User: What chemical problem does this site pose? The target is a contact-dependent growth inhibition system immunity protein from Nocardioides, and the binder is a nanobody.

Target sequence: MSAFELLGGAYFYQTWSYDYPTPEAVVTHFLDDEPESVVELLTEVDRFIASDLSESQLDDVLDKAGFCYSPRLDGRTNRGWLEVVAAMSARHVLRLPPEHD

Starting nanobody: QVQLQESGGGLVQAGGSLRLSCAASGRNFRIYEMGWFRKAPGKEREFVAAIDVIIGEIYYADSVKGRFAFSRDNAKNTVYLQMNSLKPEDTAVYYCVALVINIDNPDEPYAFVYWGQGTQVTVSS

Predicted complex (target, then binder):
Amino acid sequence: MSAFELLGGAYFYQTWSYDYPTPEAVVTHFLDDEPESVVELLTEVDRFIASDLSESQLDDVLDKAGFCYSPRLDGRTNRGWLEVVAAMSARHVLRLPPEHD
Amino acid sequence: QVQLQESGGGLVQAGGSLRLSCAASGRNFRIYEMGWFRKAPGKEREFVAAIDVIIGEIYYADSVKGRFAFSRDNAKNTVYLQMNSLKPEDTAVYYCVALVINIDNPDEPYAFVYWGQGTQVTVSS
């Protein structure tokens, strides 16, 4: 299971919006819970952002990964939301404790 | 590969100002975050300020908020840190840092954190 599939399937569950005020709050929880997956998540999301996939094809990418969140039904583009996820992931990497020598 | 070059450090009296610069050079990368960390003698390395390059959001450590101003020149892959109202406790080596996706092999991109060599900032009382 990839980091993207873990985010979608385990964190963006059917009732996530009752437990979290925003999709970004879900992502924050994931990044804090799964620090070992953050670099993989960033890498996967970057590939989707840089791709030639249409917004409709990105709907399918999210659905296949198990997301019960649709950025397009939330008034956003899929690509725009994925850019937010990438930015949050990158910021989290830089705020991690200093790496050992 | 990516290289980070810091400049602008030096000696300044308390209450003074300095402006740090960091230029990123190289090829086959996408920058997601650039920023500054600092290391003072006897202290852990600490976060100072950074920008999310994609969204454009700038964020600061609480200890520098209101005194330091971060900016970016997109055309040159260069970031700046304007440091005002400097205090002796700001004395440290300041490191530029960048989180990038390396795309030397487009089929196998990878994330990497690059660090500059550091620039000394010394604030005398």

Expert: The site is mostly helical and sets leucines, valines and alanines beside acids and arginines, so a binder has to cover nonpolar surface while accommodating charges of both signs. All structures and binding outcomes here are computed predictions, not assay measurements. Residues are numbered sequentially along each chain, without an antibody scheme. Each candidate is compared with the parent, the best design so far.

User: Does Y32N, in the binder's CDR1, enhance binding?

Expert: No, it greatly reduces predicted binding. The tyrosine lies against target L42, D46 and A86 and hydrogen bonds to D46. With asparagine, the binder has no reliable placement. The shorter side chain probably cannot supply the same surface or reach.

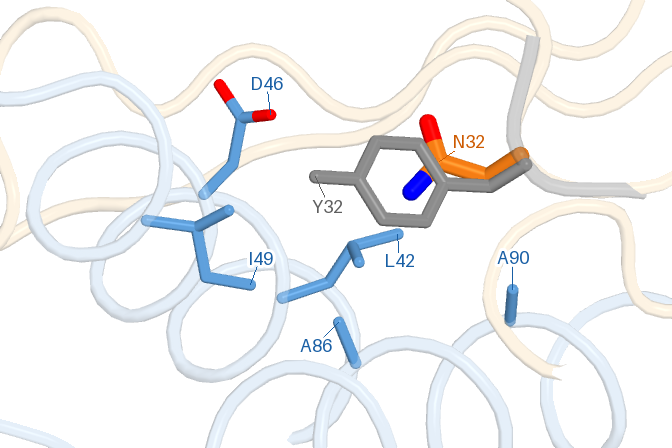
Y32N is overlaid on the parent's pose near target L42, D46 and A86, with the old side chain gray, the new one orange and target residues blue. Dashes in these pictures mark polar contacts in a single prediction; a bond that most other predictions lack is treated as absent in the text.

User: Does I54E in CDR2 leave binding intact?

Expert: No, it is predicted to impair binding severely. The isoleucine rests against target E83, whereas the mutant's pose is uncertain. Placing one carboxylate beside another plausibly causes repulsion.

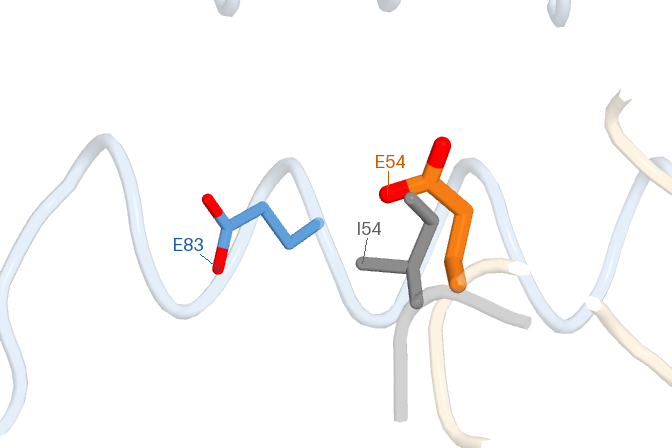
I54E is shown beside target E83.

User: Is the CDR1 candidate R30L worse at binding than the parent?

Expert: Yes, it is predicted to be much worse. The arginine forms a salt bridge with target D46, which leucine cannot do. No dependable pose emerges, suggesting that the charge pair helps anchor the loop.

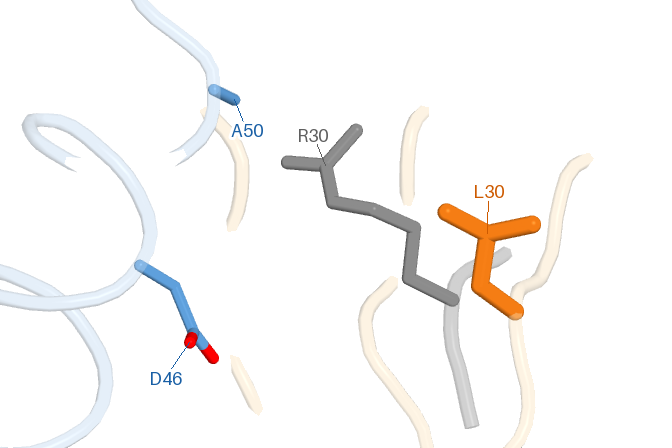
R30L is shown with target D46 and A50.

User: Imagine the parent with only R30Y changed. How would its affinity compare?

Expert: Predicted affinity is lower, though the drop is smaller than with leucine. The salt bridge to target D46 is again removed and the placement is unresolved. Tyrosine can donate a hydrogen bond, but that apparently does not replace a positive charge.

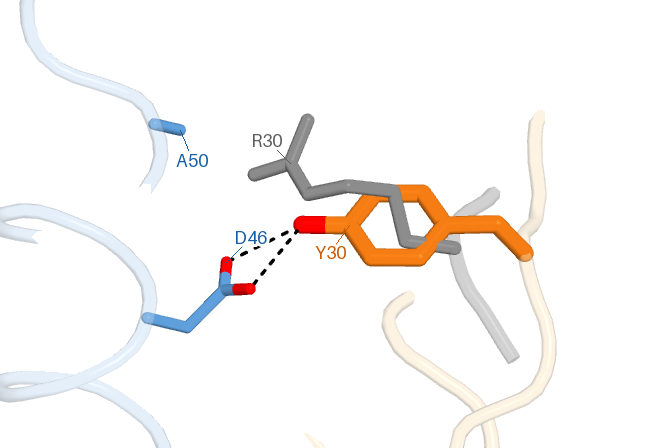
R30Y is shown with target D46 and A50.

User: Is V113N in CDR3 harmful or helpful?

Expert: Harmful, according to the prediction. The valine touches target L94, while asparagine instead hydrogen bonds to the backbone of target V93. Binder I55 gains contact with target A87, but binder L99 loses target L94. The new bond seems poor compensation for leaving that leucine less covered.

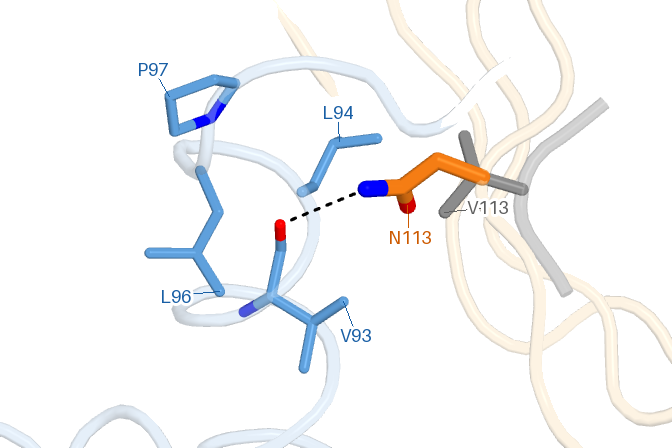
V113N is shown with target V93, L94, L96 and P97.

User: Describe the binding consequence of L99K, also in CDR3.

Expert: Decline, and the predicted decline is large. The leucine nestles among target L42, A90, V93 and L94, but the lysine candidate has no trustworthy pose. Burying a charge in this nonpolar patch would likely cost hydration with little in return.

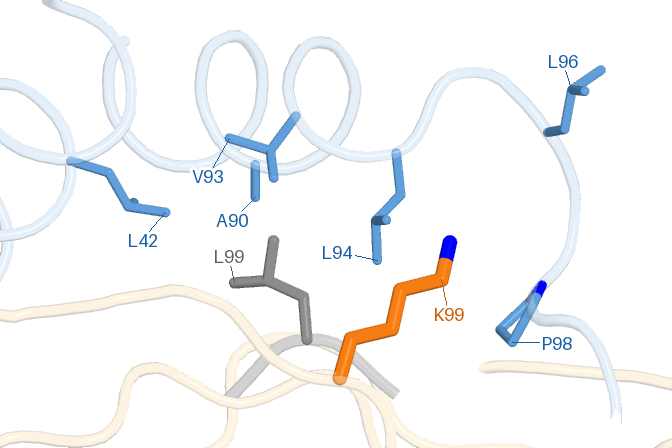
L99K is shown with target residues including L42, A90, V93 and L94.

User: Does Y32Q enhance binding?

Expert: No, it reduces predicted binding, though less than asparagine does. The ring that meets target L42, D46 and A86 is gone, as is the hydroxyl that bonds to D46. Glutamine's extra length may soften the loss, but its uncertain pose leaves that speculative.

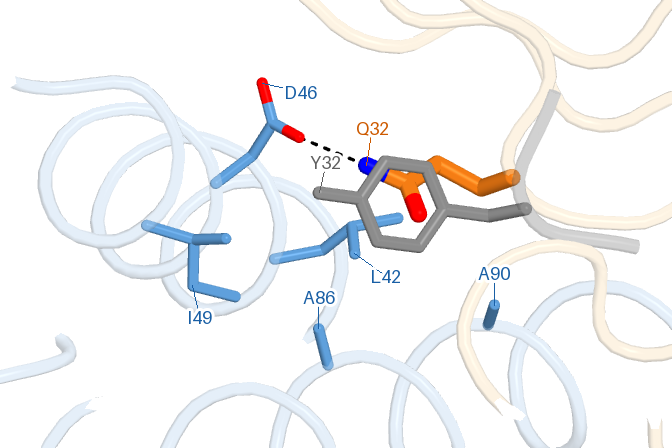
Y32Q is shown with target residues including L42, D46 and A86.

User: Does E33R in CDR1 leave binding intact?

Expert: No, modelled binding suffers badly. The glutamate contacts target A90, R91 and L94, with a hydrogen bond to the R91 backbone. With arginine, no convincing arrangement is found. A long, positive side chain may be both crowded here and repelled by R91.

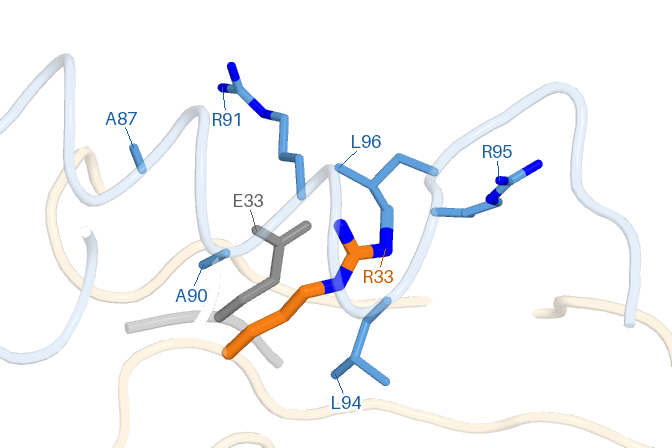
E33R is shown with target residues including A90, R91 and L94.

User: Is L99D worse at binding than the parent?

Expert: Yes, far worse in the prediction. Leucine's fit against target L42, A90, V93 and L94 gives way to an undefined pose. Together with the lysine result, this suggests that the patch disfavors either charge.

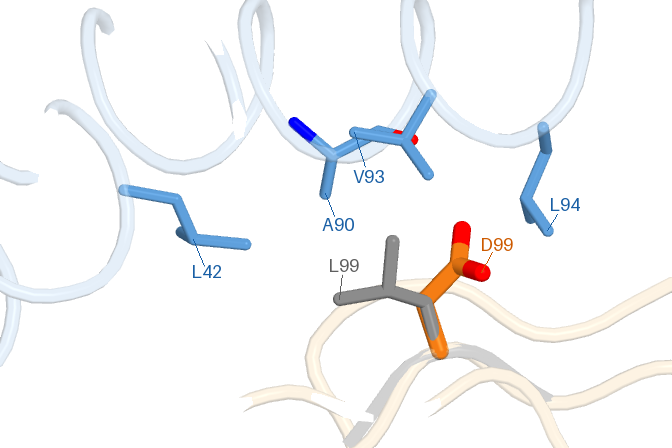
L99D is overlaid on the parent's pose near target L42, A90, V93 and L94.

User: Suppose the only difference is V100A in CDR3. How would affinity compare?

Expert: Predicted affinity is higher, and this candidate becomes the parent. Neither valine nor alanine keeps a lasting contact with the target. Elsewhere, binder P109 picks up target T43 and binder V97 loses target L94. The loop may settle differently, but the contacts do not clearly explain the gain.

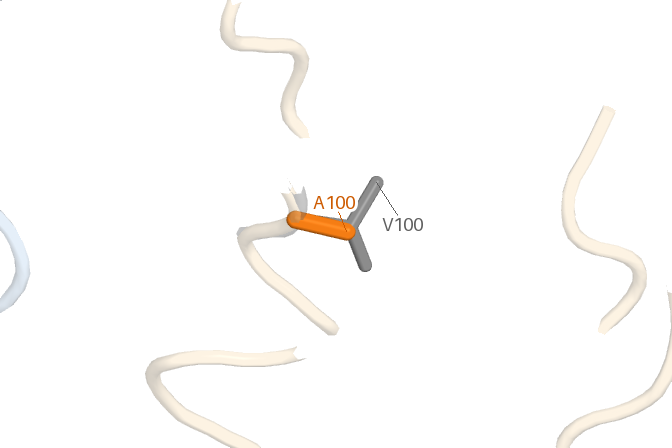
V100A is shown with no target residue close enough to draw.

User: On that parent, is P106Q in CDR3 harmful or helpful?

Expert: Apparently harmful, as computed. Neither side chain consistently touches the target, so contacts offer no explanation. Proline restricts the backbone, and replacing it might loosen the loop.

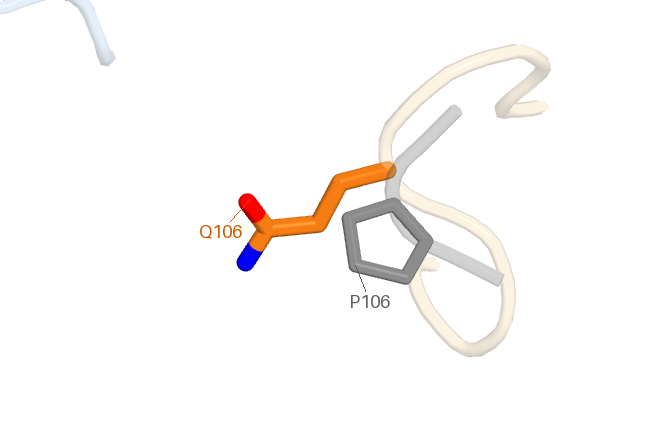
P106Q is shown with no target residue close enough to draw.

User: What does Y32N do to binding now that V100A is present?

Expert: Decline, again a large one in the prediction. Here the tyrosine covers target A90 as well as L42, D46 and A86, and still hydrogen bonds to D46. Asparagine once more leaves the placement doubtful, so the need for tyrosine appears to persist.

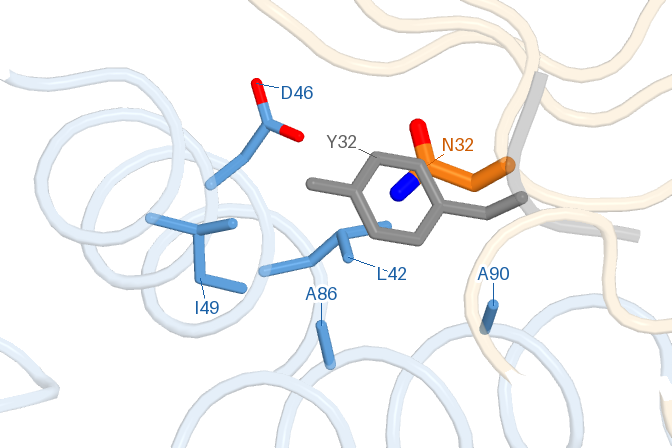
Y32N is shown with target residues including L42, D46, A86 and A90.

User: Does Y32F enhance binding?

Expert: No, it sharply reduces predicted binding. Phenylalanine still meets target L42, D46 and A90, but the hydrogen bond to D46 and the contact with A86 disappear. Binder I101 also loses target L42. Only the hydroxyl has been removed, so the ring alone seems insufficient. Since the amides also fall short, the position probably needs a donor held at tyrosine's particular reach and angle.

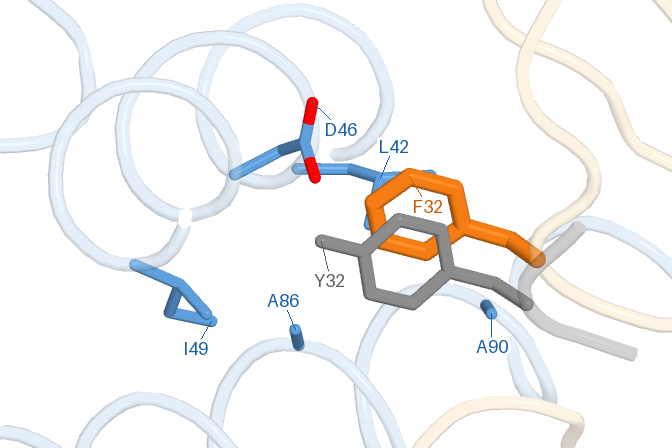
Y32F is shown with target residues including L42, D46, A86 and A90.

User: Does L99G leave binding intact?

Expert: No, it is predicted to weaken binding greatly. Glycine offers no side chain to target L42, A90, V93 and L94, and the pose becomes unreliable. Avoiding charge is apparently not enough, as the space also needs filling. Extra backbone flexibility may add to the cost.

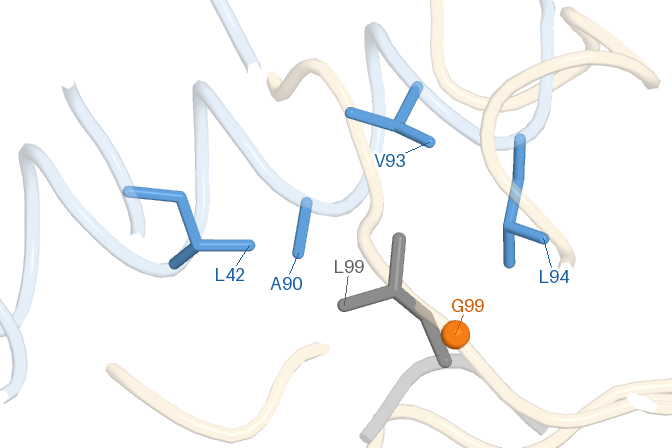
L99G is overlaid on the parent's pose near target L42, A90, V93 and L94.

User: Is E33I worse at binding than the parent?

Expert: No, it is predicted to be far better, and it joins V100A in the parent. The glutamate touches target R91 and L94 and hydrogen bonds to the R91 backbone. Isoleucine gives up that bond but lies against target A90, R91, L94 and L96. Despite the nearby arginine, these surroundings are largely nonpolar, including R91's own carbon chain. A compact hydrocarbon likely suits them better than a charge, which also fits the E33R result.

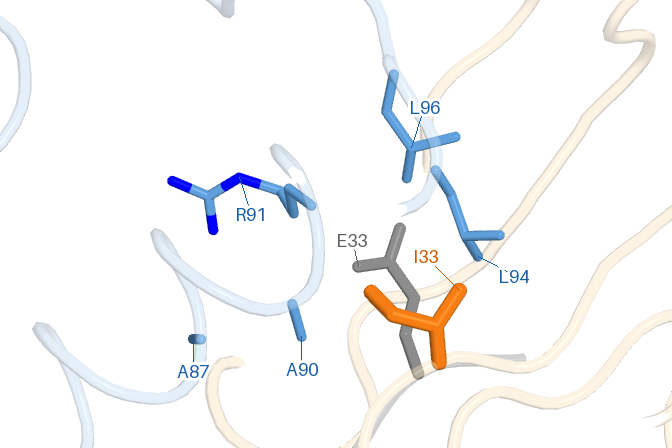
E33I is shown with target residues including A90, R91, L94 and L96.

User: Imagine changing only I31L, in CDR1, on this parent. How would affinity compare?

Expert: The computed affinity is higher, so this mutation is carried forward too. Neither residue stays in contact with the target. Neighboring binder R30 gains contact with target A50, while binder P109 loses target T43. A small adjustment of CDR1 could be responsible, though the contacts do not settle the cause.

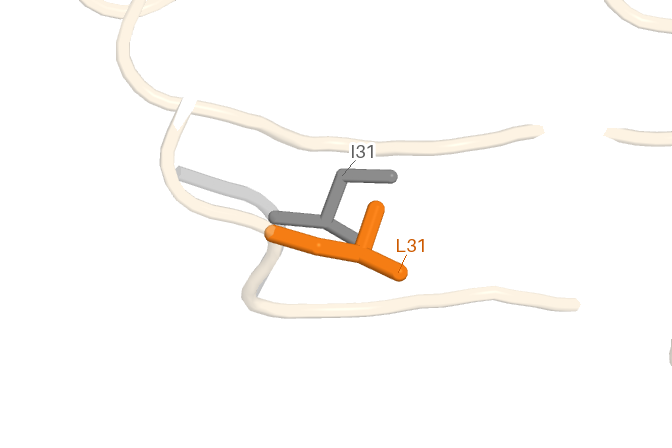
I31L is shown with no target residue close enough to draw.

User: Is L99Y harmful or helpful?

Expert: Harmful, and strongly so in the prediction. In this parent, leucine touches target A90, V93 and L94. Tyrosine keeps those and also reaches target L42, so lost contacts do not explain the result. Its rigid ring and hydroxyl may fit the patch poorly, a reminder that touching more of a target need not mean fitting it better.

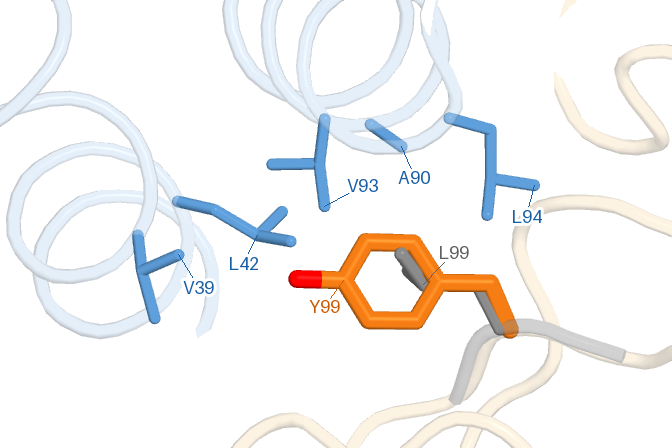
L99Y is shown with target residues including L42, A90, V93 and L94.

User: Which design is best overall?

Expert: The one carrying I31L, E33I and V100A. It is predicted to bind far better than the starting nanobody, and its modelled interface is well defined.

Final sequence: QVQLQESGGGLVQAGGSLRLSCAASGRNFRLYIMGWFRKAPGKEREFVAAIDVIIGEIYYADSVKGRFAFSRDNAKNTVYLQMNSLKPEDTAVYYCVALAINIDNPDEPYAFVYWGQGTQVTVSS

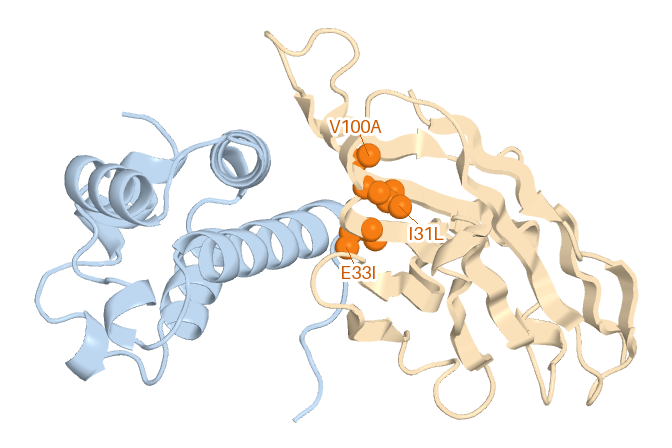
The final complex shows the target in pale blue, the binder in pale orange and the side chains that differ from the start as orange spheres.

User: What does this target want from a binder?

Expert: The predictions favor a polar anchor beside a closely fitted nonpolar patch. The anchor is target D46, which takes a salt bridge from binder R30 and a hydrogen bond from binder Y32. Every replacement tried at either position lowers predicted binding.

The patch, around target A90, V93, L94 and L96, favors aliphatic side chains: binder I33, L99 and V113. The predictions argue against charge at binder 33 or 99, glycine or tyrosine at 99, and asparagine at 113. They also favor keeping binder I54 over placing an acid next to target E83.

In the final model, binder D52 and Y59 engage target R91, and framework residues F47 and K65 reach the target loop from L96 to H100, though no mutation tests these contacts. Away from direct contact, the predictions favor leucine at binder 31, alanine at 100 and the original proline at 106, possibly because they shape the loops that present the binding side chains.